Interviewer: The starting design is a 93-residue minibinder against a 2Fe-2S ferredoxin-type domain-containing protein from Burkholderiales.

Target sequence: MSGGERSFSVRIAPAGWTFEAPRAMTLLEAAARAGVRLASSCRNGTCRACMCRLASGNVSYRIEWPGLLPEEKAQGFILPCVAMAASDLVIEAPQAVRNSASEAHRA

Starting binder: SLFLRKLKKFIRRFFETFGYDERILRYVERLLKKGKEREVMEKMNRQINQLEELFKDQLEETGLEEDLENLKKIRYFKREFNKLKKDFKKYLQ

Structure prediction before any mutation:
Amino acid sequence: MSGGERSFSVRIAPAGWTFEAPRAMTLLEAAARAGVRLASSCRNGTCRACMCRLASGNVSYRIEWPGLLPEEKAQGFILPCVAMAASDLVIEAPQAVRNSASEAHRA
Amino acid sequence: SLFLRKLKKFIRRFFETFGYDERILRYVERLLKKGKEREVMEKMNRQINQLEELFKDQLEETGLEEDLENLKKIRYFKREFNKLKKDFKKYLQ
């Protein structure tokens, strides 16, 4: 049986928006597809402008050396520009904004 | 050794070029002091290939000059790293 793309649910706190994040898509891309704009600058995982914090769940990274120290990763800090969902997530991103007519839904 | 000096110099230039926080560079330099150069070489190889793919995707999506410059930069580092791989094989002997 051919497998479909695995997808996870992401909730943005405190706004309460939700969107789907395919396993192979960065969180920044998945949010943008759903009309949610997260902080970004370099988009290559080094400048830390996109840094926010997981309230729950796990991520993997598209690159080996994201610009996070091991202790920052342990504290739940993530870089959405190079992070992919590895479970359902709750992300603390109080600065996130939403476009009108977005696919994201309030939970 | 000469190899470790070349590797340290390469890592510093790489991290400075792509704007890494100095604390990340120091963390990687500590790995080398602990004799973890095989791990560092493996991770750097993956990092370079992953950044090349990321910059290709960004350039294809945007067409921006900044994205083209990033792709040129990572390809330069890929070529320099291939030279280090040859030196690493000799170092392991």

How does it sit?

Designer: The structures and the direction of each binding change are computed predictions, unconfirmed by measurement. Binder helix 3 lies along target loop residues R62 to W65 and reaches target R43 and N44. Helix 2 covers target G67 to P70, and the preceding loop meets target T46 and W65. Each mutant is built on and compared with the template, the best design so far.

Interviewer: What does R23->F + L31->M do in binder helix 2?

Designer: It ranks worse. Phenylalanine keeps the contact with target L69 and removes a positive charge near target R48, while position 31 has no steady contact either way. The contacts don't explain the decline.

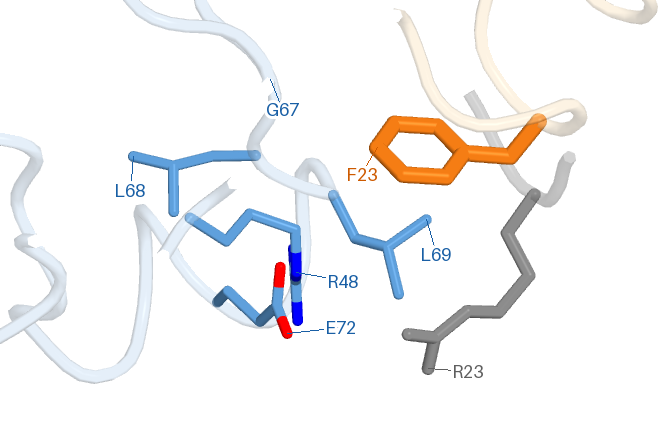
R23->F near target R48 and L69, with the old side chain gray, the new one orange and target residues blue. Dashes in these pictures mark polar contacts in a single prediction; a bond that most other predictions lack is treated as absent in the text.

Interviewer: And Y20->L + F55->S?

Designer: The modelled interaction gets much weaker. Binder loop residue Y20 rests against target T46, W65 and G67 and hydrogen-bonds to the W65 backbone; leucine keeps only the T46 contact. In helix 3, serine loses phenylalanine's contact with target N44, so both changes may contribute.

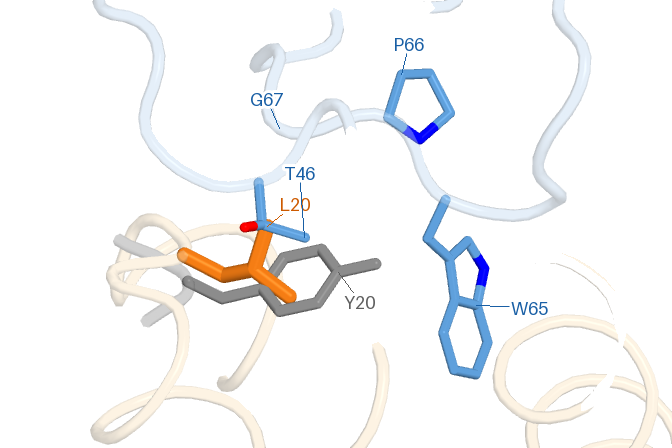
Y20->L beside target T46, W65 and G67.

Interviewer: What about K43->R + Q47->F, in helix 3?

Designer: That is inferior by the score. Binder R43 gains a salt bridge to target E64, but F47, although it lies against target I63, E64 and W65, cannot make glutamine's hydrogen bonds to their backbone. That loss probably outweighs the bridge.

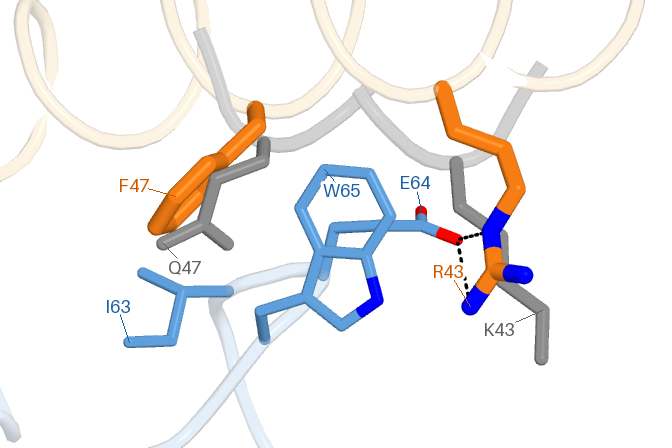
K43->R and Q47->F with target I63, E64 and W65.

Interviewer: And E37->D + Q47->F?

Designer: It ranks far worse. Position 37, in helix 3, has no lasting target contact with either side chain. The hydrogen bonds from 47 disappear again, binder Y20 stops packing against target W65, and binder R46 against target E64, suggesting that the ring disturbs its neighbours.

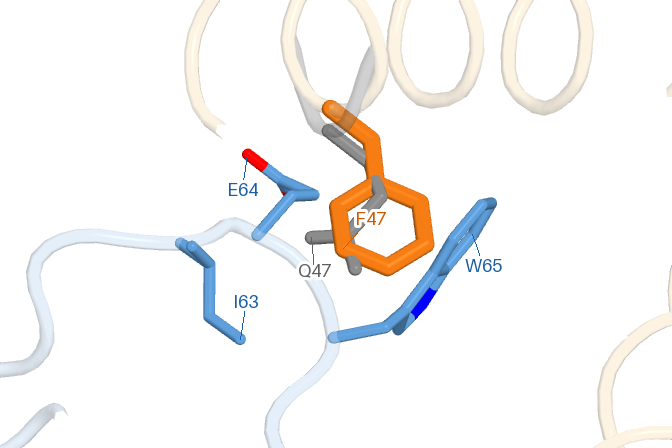
Q47->F against target I63, E64 and W65.

Interviewer: How does F55->S + D67->W fare?

Designer: The pair is predicted to be harmful. Serine gives up target N44, and tryptophan in helix 4 removes the salt bridge to target R43 without finding a steady partner. New packing elsewhere, on target T46 and N44, apparently doesn't compensate.

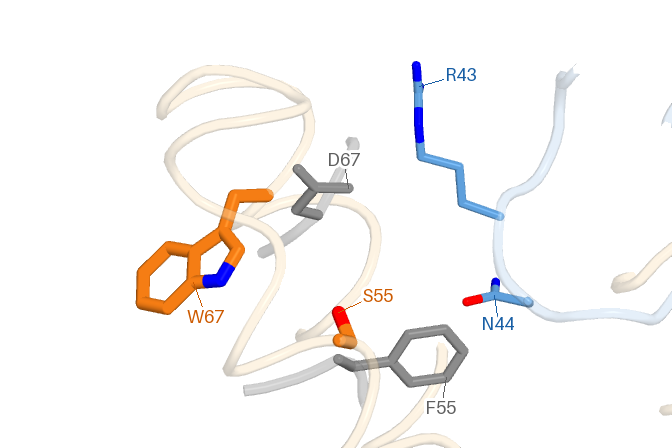
F55->S and D67->W near target R43 and N44.

Interviewer: What of K43->R + F55->L?

Designer: It ranks better and becomes the template. Arginine keeps lysine's packing against target E64 and W65 and adds a salt bridge to E64, plausibly through its longer reach. Binder L55 only grazes target N44. The bridge is an appealing explanation, but neither change appears alone.

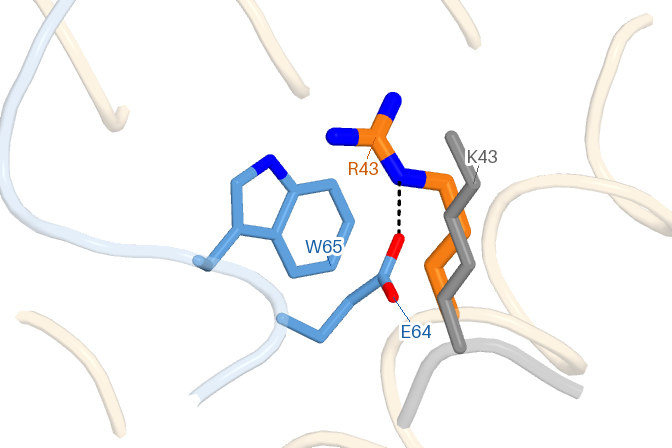
K43->R beside target E64 and W65.

Interviewer: And L54->F + L55->A, in helix 3?

Designer: The modelled interaction gets weaker. Position 54 keeps target R62 but trades target N44 for R43 and V82, while alanine loses the light touch on N44. Less packing around that asparagine may be the cost, despite new polar contacts elsewhere.

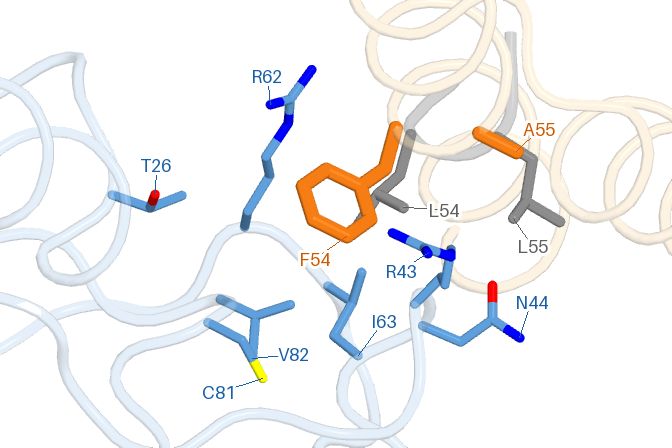
L54->F and L55->A among target R43, N44, R62 and V82.

Interviewer: What happens with F18->M + L51->M?

Designer: This mutant is superior by the score, and both changes join the template. Position 18, in helix 1, keeps its backbone hydrogen bond to target T46. In helix 3, L51 had settled against target N44, whereas methionine brushes target N44, T46 and I63. Flexible side chains may fit more easily, but the contacts offer no clear cause.

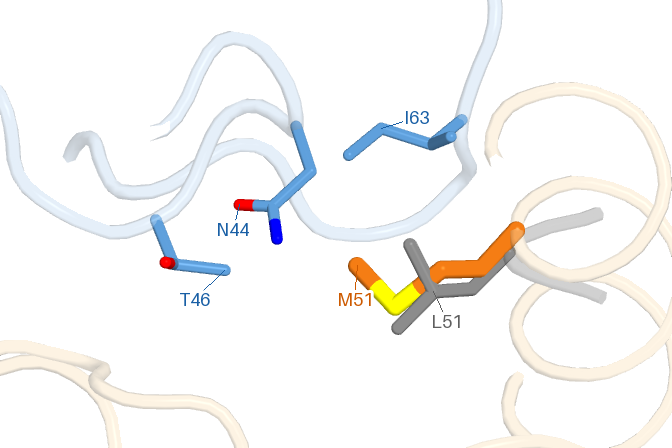
L51->M near target N44, T46 and I63.

Interviewer: How about L31->M + Q47->F?

Designer: It is predicted to be very harmful. Either residue at 31 just skims target W65. Phenylalanine again forfeits the bonds to the backbone of target E64 and W65, probably covering polar groups without giving them a partner.

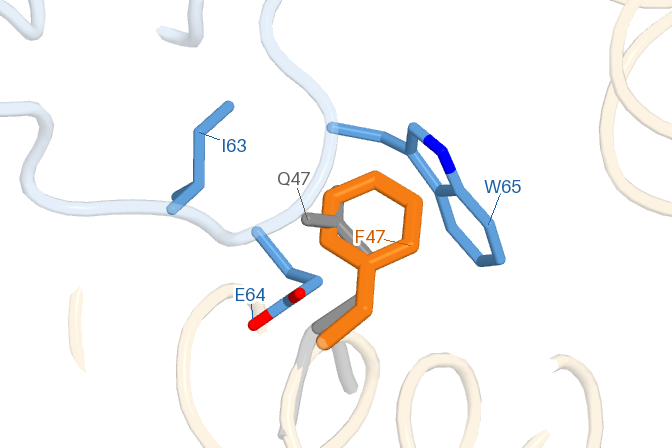
Q47->F alongside target I63, E64 and W65.

Interviewer: And Q47->F + Q50->N?

Designer: That ranks far worse. Besides the losses at 47, the shorter amide at 50, one helical turn along, drops its hydrogen bond to the target E64 backbone and its packing on target R62, keeping only I63.

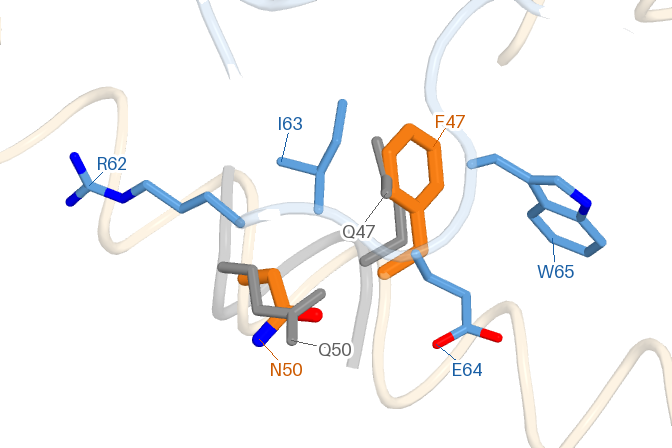
Q47->F and Q50->N along target R62 to W65.

Interviewer: What does Q50->N + D67->Y give?

Designer: A weaker modelled interaction. Asparagine again misses the backbone bond and scarcely reaches target R62 and I63. Tyrosine leans on target R43 but lacks the charge for aspartate's salt bridge. Either loss could matter.

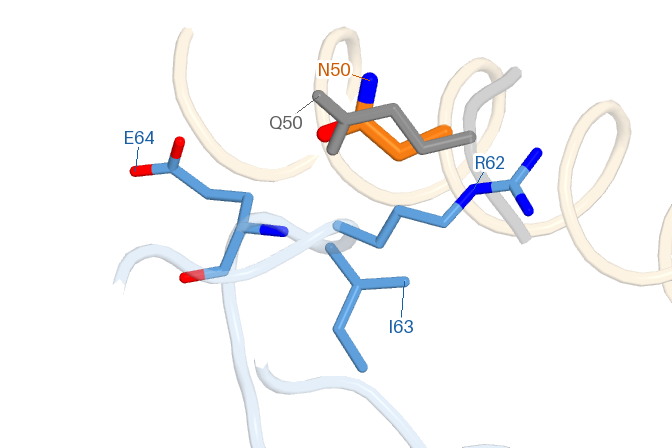
Q50->N beside target R62, I63 and E64.

Interviewer: And Y20->F + R43->M on the binder?

Designer: It is far inferior by the score. Phenylalanine keeps target T46 and G67 but, lacking the hydroxyl, loses the hydrogen bond to target W65, along with the packing there. Methionine still lies against target E64 and W65, without the salt bridge. Similar shape seems insufficient when the polar groups go.

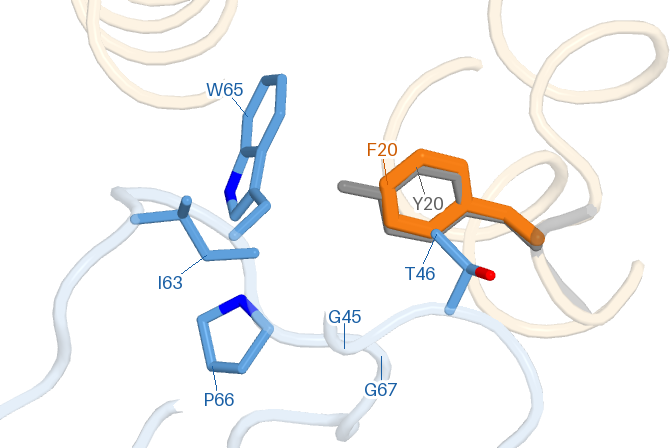
Y20->F among target T46, W65 and G67.

Interviewer: What about G19->N + R46->K?

Designer: It ranks about the same, so the template stays. Binder loop position 19 remains marginal to target T46 and C47. Lysine in helix 3 touches target E64 without arginine's salt bridge, while binder L31 gains packing on target W65. That bridge may be dispensable, or its loss offset.

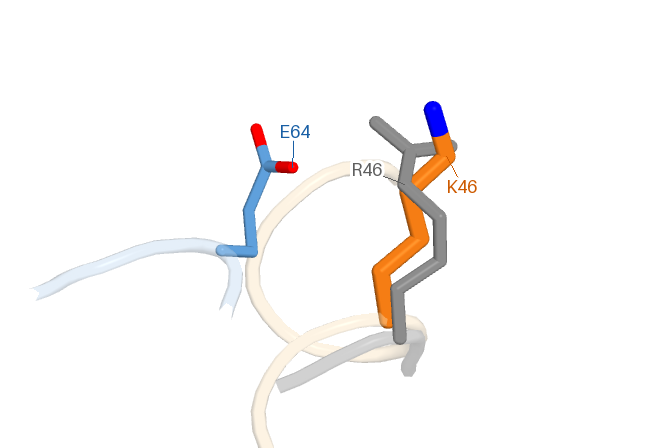
R46->K next to target E64.

Interviewer: And R23->Q + E53->Q?

Designer: The pair is predicted to be harmless, but isn't carried forward. Binder Q23 still contacts target L69, and position 53 in helix 3 still grazes target R62. Removing the like charge near target R48 brings no evident gain.

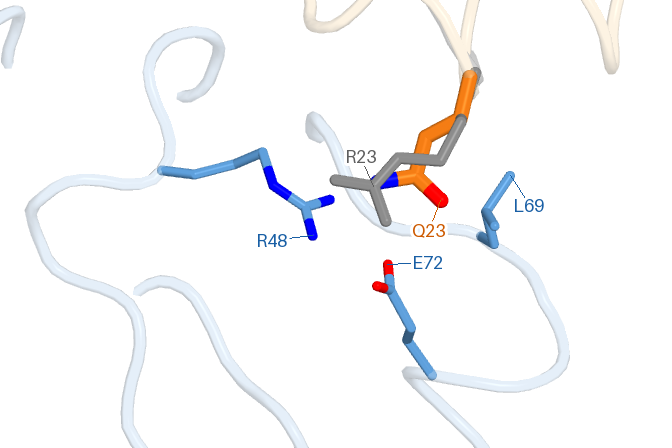
R23->Q near target R48, L69 and E72.

Interviewer: How does R23->W + L55->T do?

Designer: It ranks worse. Tryptophan preserves the contact with target L69, while threonine loses the faint one with target N44. Aromatics may suit 23 poorly, or small residues may suit 55 poorly; this pair cannot separate them.

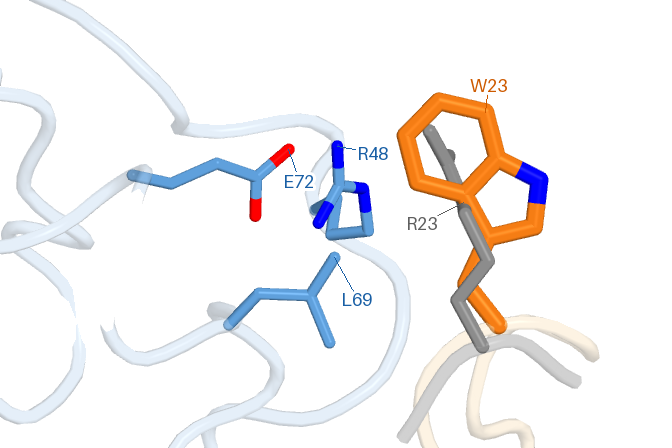
R23->W with target R48, L69 and E72.

Interviewer: And Y27->M + Q47->Y?

Designer: The modelled interaction weakens. Methionine in helix 2 keeps target P70 but loses L69. Tyrosine at 47, like phenylalanine, covers target I63 to W65 without glutamine's backbone bonds, so its hydroxyl appears to be no substitute.

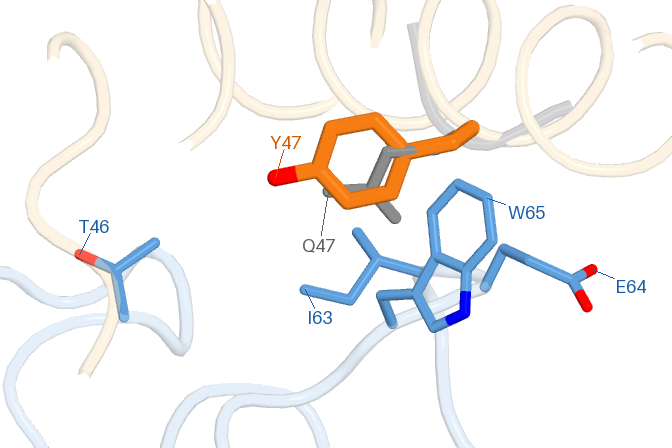
Q47->Y beside target T46, I63, E64 and W65.

Interviewer: What comes of Q50->D + L55->F?

Designer: It is about level by the score, leaving the template unchanged. Aspartate keeps the packing on target R62 and I63 and the bond to the E64 backbone, so shortness alone cannot explain asparagine's behaviour. Binder F55 regains fuller contact with target N44.

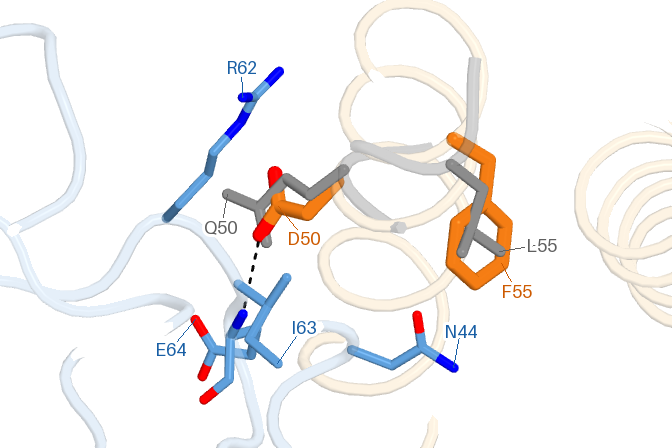
Q50->D and L55->F with target N44, R62, I63 and E64.

Interviewer: And Y20->L + V40->L?

Designer: That ranks far worse. Binder L40, in helix 3, packs more fully against target W65, but L20 loses target W65 and G67, hydrogen bond included. Binder M18 also loses its bond to target T46. Gains elsewhere, including a salt bridge from binder R23 to target E72, apparently cannot replace the tyrosine.

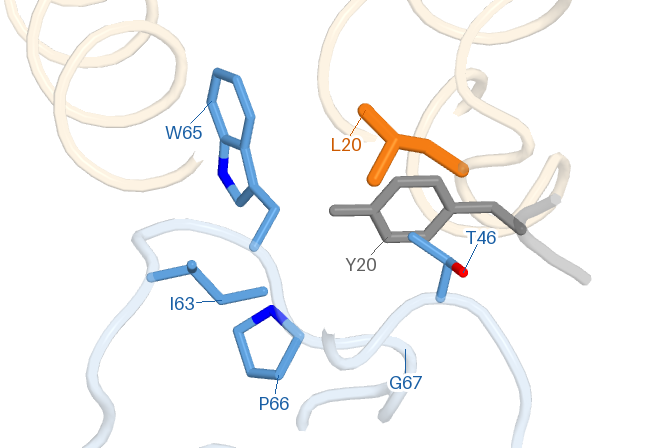
Y20->L among target T46, I63, W65 and G67.

Interviewer: Which design comes out best overall?

Designer: The one carrying F18->M + K43->R + L51->M + F55->L. It ranks better than the start, and its interface is confidently predicted.

Final binder: SLFLRKLKKFIRRFFETMGYDERILRYVERLLKKGKEREVMERMNRQINQMEELLKDQLEETGLEEDLENLKKIRYFKREFNKLKKDFKKYLQ

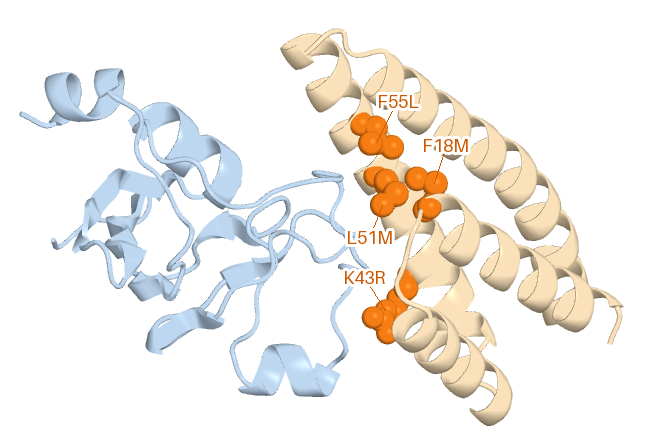
The final complex, with the target pale blue, the binder pale orange and side chains differing from the start as orange spheres.

Interviewer: What does this target want from a binder?

Designer: The predictions favor hydrogen bonds to the loop backbone at target E64 and W65, with hydrophobic packing around them. That means tyrosine at binder position 20, glutamine at 47, and a residue at 50 that keeps its bond, here glutamine or aspartate. Binder F15, V28 and M44 pack against target W65, while binder I24 and Y27 cover target G67 to P70.

They also favor arginine at binder 43 facing target E64, and aspartate at 67 facing target R43. Methionine fits at binder 18 and 51, leucine at 54, and leucine or phenylalanine at 55. Because the changes come in pairs, each preference is an inference, but the predictions argue against aromatics at 23 or 67, small residues at 55 and, most consistently, replacing binder Y20 or putting a ring at 47.